The target was a response regulator aspartate phosphatase from Geobacillus proteiniphilus.

Target sequence: MLDDRRLLGIVEHNLGHLKGMKRQYREAVQHYENSLIYKEDAPLDARLITLLSLVRVHCDAKHYRKASMAVEEGWKQLEQAPNGASEHYEYYLHFSIYRLLLSGEDELLERLLKQEAIPYFQKKKEYDDASLYAEYLADCYMRRRQYKQAAQYYQLSCTLLRTQTGV

Starting nanobody sequence: QVQLQESGGGLVQAGGSLRLSCAASGSTSRIFAMGWYRQAPGKEREFVAGISFVGFKSYADSVKGRFTISRDNDTVYLQMNSLKPEDTAVYYCAARLFGSSSGPEDFDYWGQGTQVTVSS

Structure prediction before any mutation:
Amino acid sequence: MLDDRRLLGIVEHNLGHLKGMKRQYREAVQHYENSLIYKEDAPLDARLITLLSLVRVHCDAKHYRKASMAVEEGWKQLEQAPNGASEHYEYYLHFSIYRLLLSGEDELLERLLKQEAIPYFQKKKEYDDASLYAEYLADCYMRRRQYKQAAQYYQLSCTLLRTQTGV
Amino acid sequence: QVQLQESGGGLVQAGGSLRLSCAASGSTSRIFAMGWYRQAPGKEREFVAGISFVGFKSYADSVKGRFTISRDNDTVYLQMNSLKPEDTAVYYCAARLFGSSSGPEDFDYWGQGTQVTVSS
């Protein structure tokens, strides 16, 4: 039968997500870490989705050192994989975004988000990610006091969330 | 527009090393990634190594551990160690721009190529 560890990996991942939605960050982290243990031998994408969730919950908890450690782990796994960037391009973008965000590289982050990542996720109809990254780009403009651009991208973020439901 | 100029090819004995360089000029701020492809006689062009504007590096399985890609501003280098006769090919530098609609491994600009010959 398919390994119970894979099913437990999925269960723990989903519990991590649920706890994160309830802002129970310590518990969310624990569940995501348990999921990664169960997913040790899982396909790369299955591990990367949980690593990404771990990055995000650490960012929400403002545990930026731990978020950076999770980013570097995902980055390392992508570099080690055959055809990592091309076959896992979605995750290459995700981890590149967080690497730039957490290191304060706002000029590079702006270029990546505006010219590559937001259009990519819109084209793939992954509107949750496109919306989140539009928000991150708006935040980037806010930090630089570019309020016109910030307003435009906060509005885009809202529009993208609405698009996910009925389009 | 982007122009790419390769250099550093040549003849080398098996087990030896070469370092290829690719200098980009023109609208280089638009470059998302640069990389190397190679084409041996009678074979299709194949990916060798790539480096993105944020420093993410990718390698073909056939060269992992032997080749190292690096970047200094608008110049990309390919350090090729432990060369084998199978590495004999014309090596092409390539650049992908931000927002390319061709896909993540489709490169927009290509150099003229530089010959690498590895004798046994």

Every structure and every change in binding described here came from a computer prediction, and none was measured in the lab.

The first design made two mutations in the starting nanobody, K57R in CDR2 and R96I in CDR3. The modelled interface deteriorated sharply. The binder's Lys57 had only grazed the target's Glu79, whereas its Arg96 had formed a salt bridge with the target's Glu116, which isoleucine cannot do. Losing that charge pair seemed the likelier cause, but the mutations came together and the new complex could not be placed reliably. The starting nanobody remained the reference, the best design so far and the base for further mutations.

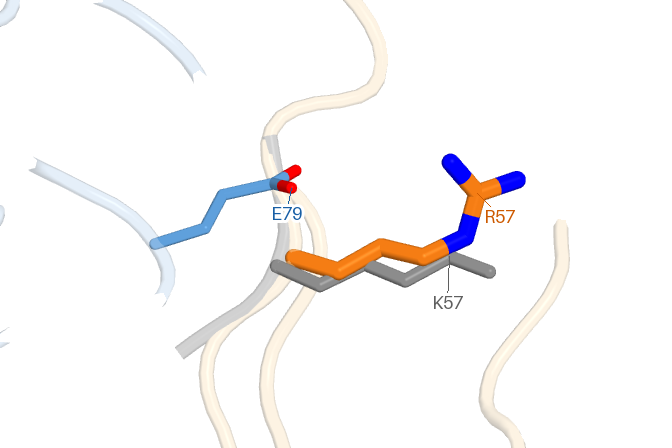
The K57R site, with the old side chain in gray, the new one in orange and the target's Glu79 in blue. Each close-up shows one of several predicted models, with close polar atoms joined by dashes; some don't hold up in repeat predictions, and the text doesn't count them.

Next came E105R, a charge reversal in CDR3, and the modelled interface deteriorated. The binder's Glu105 had rested against the target's Ser86 and hydrogen-bonded to it. The prediction left the arginine version's position uncertain, so the contacts offered no explanation. The reference was kept.

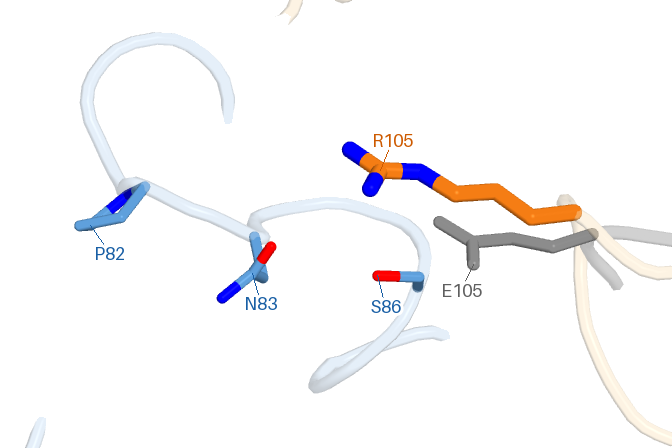
E105R beside the target's Pro82, Asn83 and Ser86.

Pairing F56D in CDR2 with E105L in CDR3 made the modelled interface much worse. The binder's Phe56 had nestled among the target's Trp75, Leu78, Glu79, Ala85 and Tyr92. Aspartate would bring a negative charge into this largely nonpolar patch, close to a glutamate, while leucine at 105 would give up the hydrogen bond to the target's Ser86. Either could have hurt, and no dependable structure emerged to distinguish them. Both were dropped.

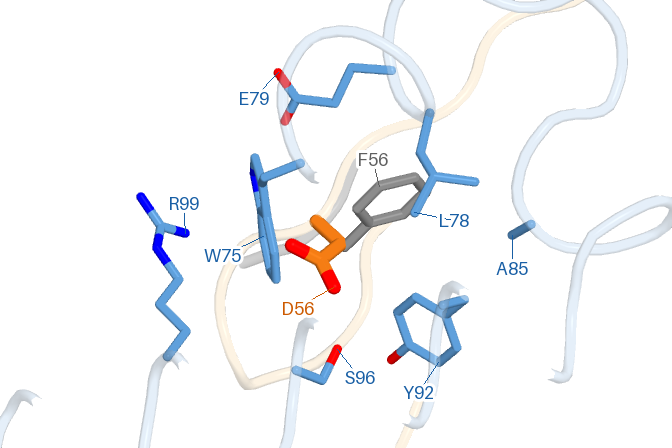
F56D laid onto the earlier design's pose, among target residues including Trp75, Leu78, Glu79 and Tyr92.

With V54S and F56Y, both in CDR2, the modelled interface deteriorated severely. The binder's Val54 had touched the target's Trp75 and Leu100, adjoining the patch covered by its own Phe56. Each mutation introduced a hydroxyl group, which is costly to bury without a hydrogen-bond partner. That was a possible cause, though the binding geometry was too uncertain to check, and the reference stood.

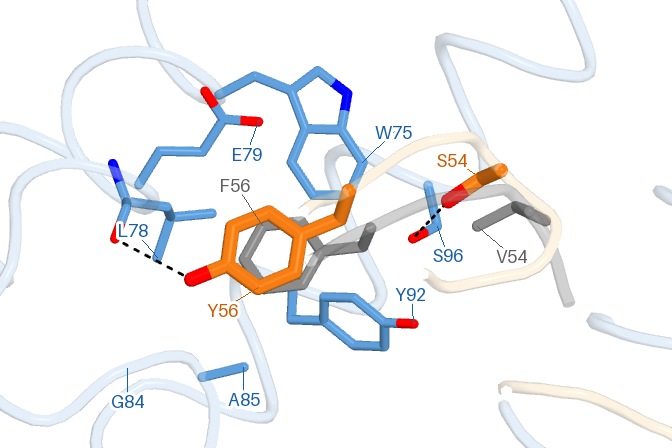
V54S and F56Y with nearby target residues, including Trp75, Leu78, Tyr92 and Ser96.

A single CDR3 mutation, S102Y, gave a poorer modelled interface. The binder's Ser102 had made no lasting contact, and the tyrosine reached across to lie against the target's Tyr120. Two aromatic rings meeting would usually look favorable, so this contact did not explain the decline. The mutation was set aside.

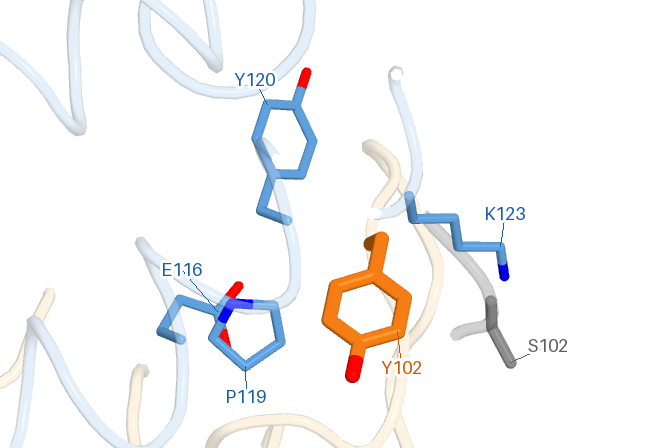
S102Y near the target's Glu116, Pro119, Tyr120 and Lys123, with the old binder laid onto the new pose.

The next design combined S29F in CDR1 with F56W in CDR2, and its modelled interface deteriorated. The binder's Ser29 had hydrogen-bonded to the target's Arg111 through its backbone, a bond that another side chain could in principle preserve. Both replacements were bulkier, and tryptophan may have fitted poorly where phenylalanine had met the target's Trp75 and Tyr92. Without a trustworthy pose, crowding remained a guess. Neither mutation was retained.

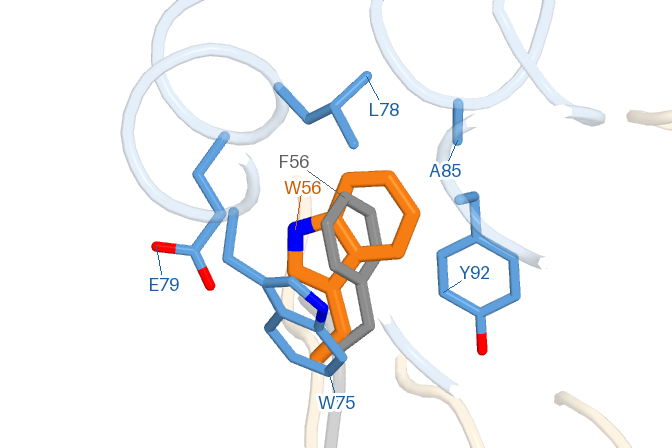
F56W amid the target's Trp75, Leu78, Glu79, Ala85 and Tyr92.

F56G was then tried alone. The modelled interface deteriorated steeply, and the prediction no longer settled on a binding position. Glycine removed the whole side chain that had lain against the target's Trp75, Leu78 and their neighbors, and it would also loosen the loop. With no second mutation involved, this was direct evidence that the binder's Phe56 mattered, probably because its ring covered that nonpolar surface. It stayed in the reference.

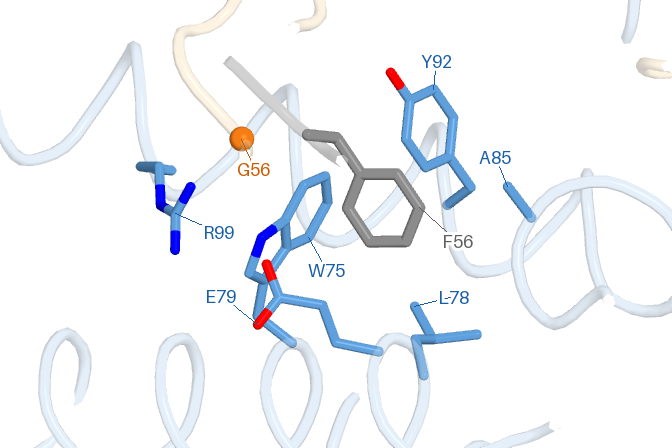
F56G and the surrounding target residues, including Trp75, Leu78, Tyr92 and Arg99.

When F56Y was combined with G99V in CDR3, the modelled interface became far worse. The binder's Gly99 had used its backbone to hydrogen-bond with the target's Glu116 and the backbone of the target's Gln115. Glycine permits close approaches and backbone angles that a branched valine resists, so the loop may have been distorted. No reliable pose confirmed this, and the tyrosine's share was unknown. The pair was discarded.

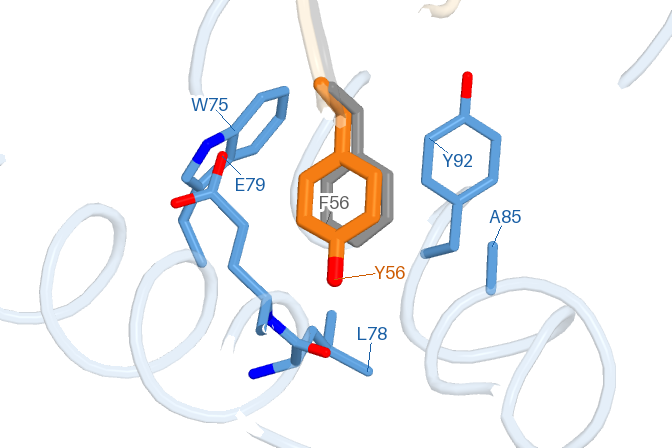
F56Y laid onto the earlier design's pose, beside the target's Trp75, Leu78, Glu79, Ala85 and Tyr92.

S52D in CDR2 was paired with E105R, and the modelled interface improved. The binder's Asp52 kept the hydrogen bond that serine had made to the target's Tyr92 and also pressed against that residue. Its Arg105 touched and hydrogen-bonded to the target's Ser86, as glutamate had. Since E105R alone had been a setback, S52D made the difference in this pairing, perhaps because a carboxylate is a good acceptor for a tyrosine hydroxyl. This design became the reference, with both mutations carried forward.

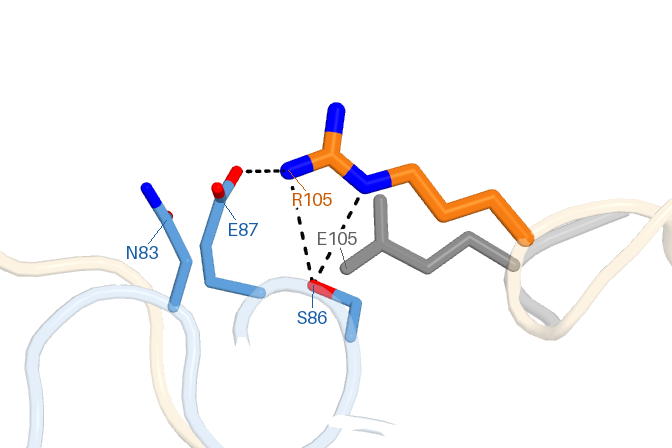
E105R alongside the target's Asn83, Ser86 and Glu87.

On that background, D52R caused a large deterioration in the modelled interface. The arginine lay against the target's Ala85 and Tyr92, but its hydrogen bond went to the target's Ser86 instead of Tyr92. The binder's Arg105 and Pro104 lost their respective hydrogen bond and packing with that serine, and its Lys64 lost a bond to the backbone of the target's Ala81. Although the binder's Phe53 gained a backbone hydrogen bond to the target's Tyr92, the long side chain seemed to have displaced its neighbors. Asp52 was retained.

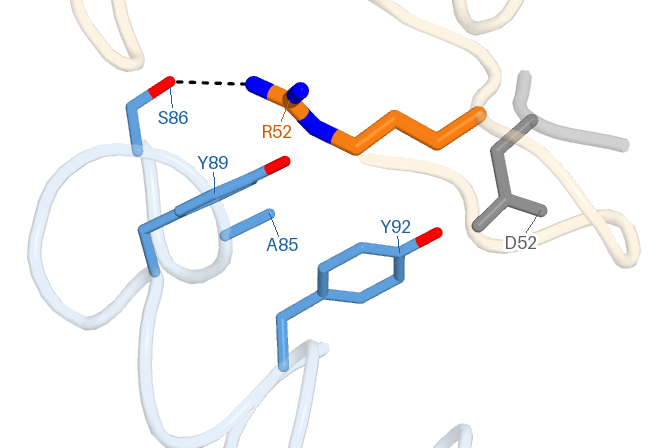
D52R with the target's Ala85, Ser86, Tyr89 and Tyr92.

The following design carried F53H in CDR2 and S100T in CDR3. Its modelled interface deteriorated. The binder's Phe53 had leaned on the target's Leu108 and Leu112, whereas histidine met Leu108 and Arg111 and hydrogen-bonded to the Leu108 backbone. Threonine at 100, like serine, only brushed the target's Glu116. Elsewhere, the binder's Phe32 picked up the target's Leu112, and binder Ser101 lost a backbone hydrogen bond to the target's Lys123. These mixed changes pointed to no single cause, and the reference held.

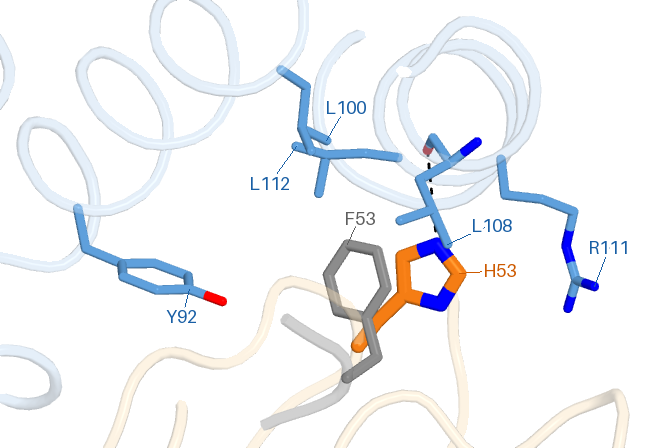
F53H among target residues including Leu108, Arg111 and Leu112.

Two CDR2 mutations, F56L and S58R, left the modelled interface far poorer. Leucine is hydrophobic but lacks the broad, flat face that phenylalanine had offered the target's Trp75 patch. The binder's Ser58 had skimmed the target's Gly84 and Ala85, where arginine may have lacked room. The complex was too uncertain to test either idea, and neither mutation went forward.

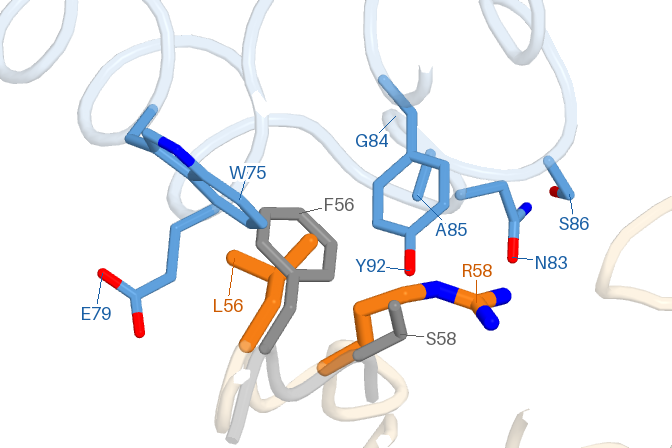
F56L and S58R near target residues including Trp75, Gly84, Ala85 and Tyr92.

With F56Y and R105Y together, the modelled interface was about as good as before. The binder's Tyr56 kept only the target's Trp75 from phenylalanine's partners, and its Tyr105 gave up the target's Ser86 without finding a steady replacement. The binder's Val54, Lys64 and Ser101 also lost contacts, while its Pro104 gained packing with the target's Ala85 and Tyr92, which may have compensated. Tyrosine at 56 was thus tolerable in this setting, a reason not to blame it alone for the earlier declines. The reference did not change.

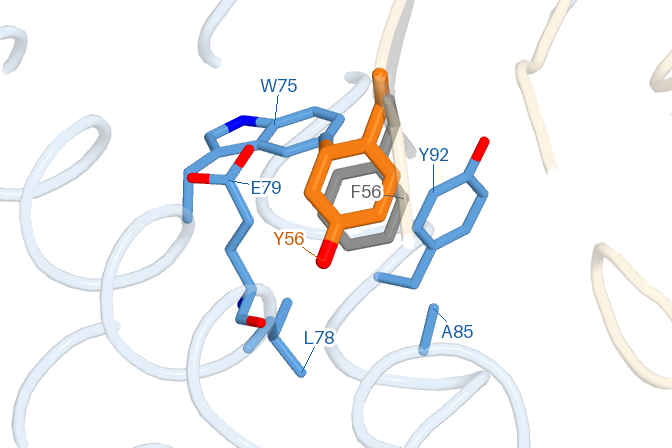
F56Y shown with the target's Trp75, Leu78, Glu79, Ala85 and Tyr92.

F32V in CDR1 and G99R in CDR3 came next, and the modelled interface deteriorated greatly. The binder's Phe32 had sat against the target's Tyr92 and Glu116, which a short valine might struggle to reach. Arginine at 99 added bulk where the binder's backbone had bonded to the target's Gln115 and Glu116. Both were plausible liabilities, but no convincing pose was found, and the design was abandoned.

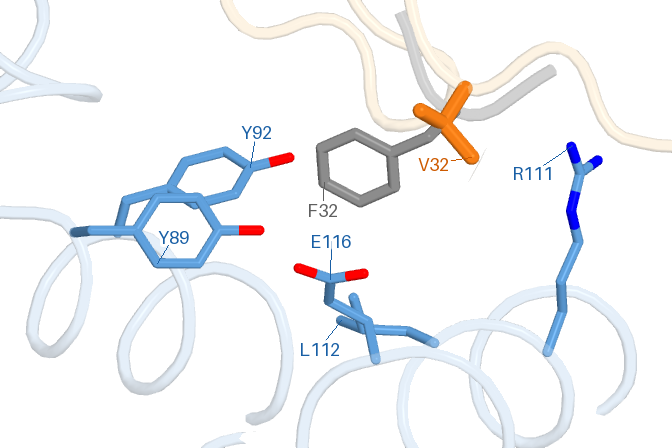
F32V beside target residues including Tyr89, Tyr92, Leu112 and Glu116.

Another design made two CDR3 mutations, S102Y and P104L. The modelled interface improved. Where serine had lacked a steady partner, the binder's Tyr102 lay against the target's Tyr120 and Lys123 and hydrogen-bonded to the lysine. Proline at 104 had touched the target's Ser86 and Tyr89, while leucine reached Ala85, Tyr89 and Tyr92, a surface well suited to a nonpolar side chain. These gains apparently outweighed hydrogen bonds lost by the binder's Lys64, Ser101 and Arg105. Both mutations entered the reference.

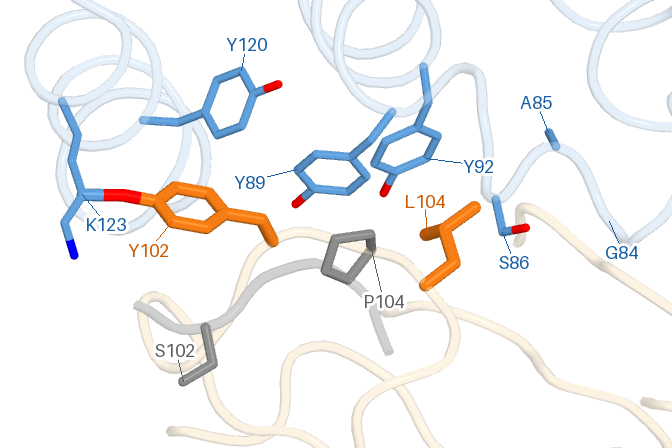
S102Y and P104L with target residues including Ala85, Tyr89, Tyr92, Tyr120 and Lys123.

Y102S and R105E restored two starting residues, and the modelled interface deteriorated. Serine at 102 let go of the target's Tyr120 and Lys123. Arginine at 105 had touched the target's Asn83 and Ser86 and bonded to the Asn83 backbone, whereas glutamate made just a hydrogen bond to Ser86. The binder's Leu104 also slipped away from the target's Tyr92. At least one of the replaced residues was evidently useful here, and both stayed in the reference.

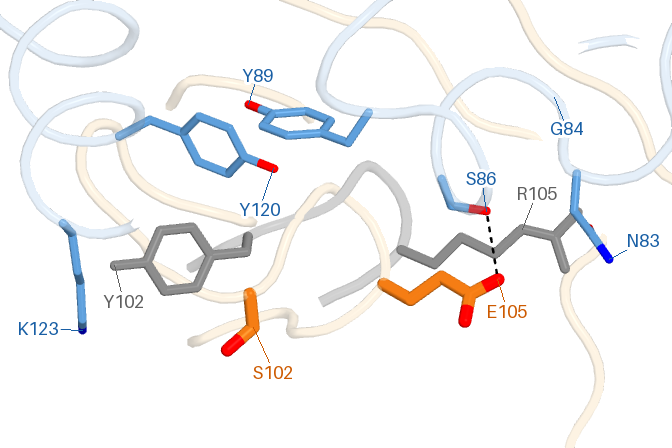
Y102S and R105E near target residues including Asn83, Ser86, Tyr120 and Lys123.

The single reversion L104P worsened the modelled interface. Proline returned to the target's Ser86 and Tyr89, giving up leucine's contacts with Ala85 and Tyr92. New contacts from the binder's framework, Asp61 with the target's Pro82 and Lys64 with the backbone of the target's Gln80, did not make up the loss. This isolated a benefit from Leu104, probably its reach across both target tyrosines, and leucine was kept.

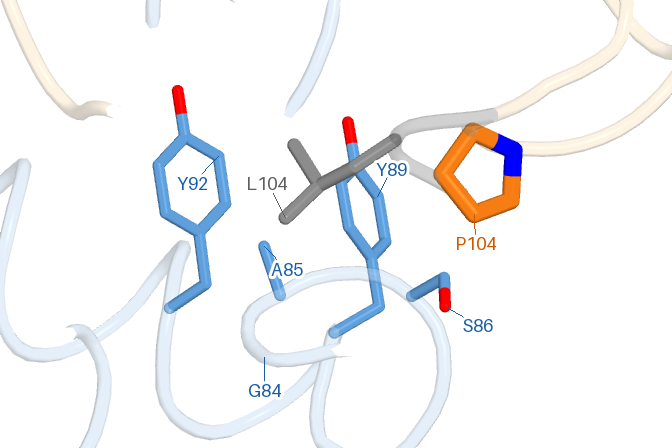
L104P next to the target's Gly84, Ala85, Ser86, Tyr89 and Tyr92.

With F53R in CDR2, the modelled interface improved greatly. Phenylalanine had touched the target's Leu108 and Leu112. Arginine kept Leu108 but sat near the target's Arg111, a meeting of like charges that would normally be unfavorable, so the local contacts did not explain the gain. Elsewhere, binder Phe32 traded target Glu116 for Leu112, binder Val54 added target Ser96, and binder Tyr59 formed a hydrogen bond with target Gly84, backbone to backbone. The nanobody may have settled into a better overall fit.

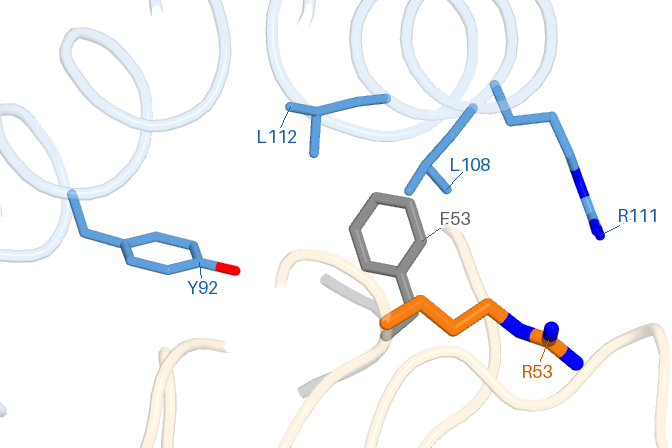
F53R with the target's Tyr92, Leu108, Arg111 and Leu112.

That design was the best overall. It carried S52D, F53R, S102Y, P104L and E105R, and its modelled interface was confidently predicted and far better than the starting one.

Final nanobody sequence: QVQLQESGGGLVQAGGSLRLSCAASGSTSRIFAMGWYRQAPGKEREFVAGIDRVGFKSYADSVKGRFTISRDNDTVYLQMNSLKPEDTAVYYCAARLFGSSYGLRDFDYWGQGTQVTVSS

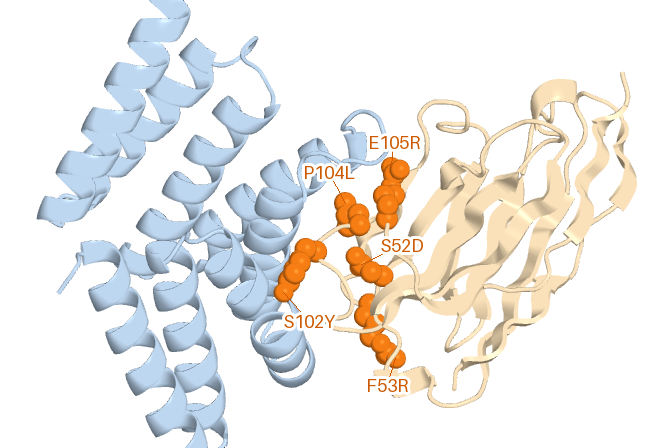
The whole final complex, with the target in pale blue, the binder in pale orange and the side chains that differ from the start as orange spheres.

Overall, the predictions favored a binder that covered the target's nonpolar surface around Trp75, Leu78, Tyr89 and Tyr92. That meant a phenylalanine-sized aromatic ring at binder position 56 and leucine rather than proline at 104. They also favored a short hydrogen-bond acceptor, aspartate, at 52 facing the target's Tyr92, and arginine at 53 for reasons that remained unclear. The binder's Tyr102 and Arg105 depended on context, as each hurt when added alone to the starting nanobody, yet removing them together later hurt too.

The best design also preserved the binder's nonpolar Phe32 and Val54, its Arg96 for the salt bridge to the target's Glu116, and its Gly99 for a close backbone approach, although these were only ever mutated alongside another position. The clearest things the predictions disfavored were stripping away the side chain at 56 and putting a long, positive one at 52. Designs with a charge at 56 or added bulk at 99 also fared badly, always with a second mutation present.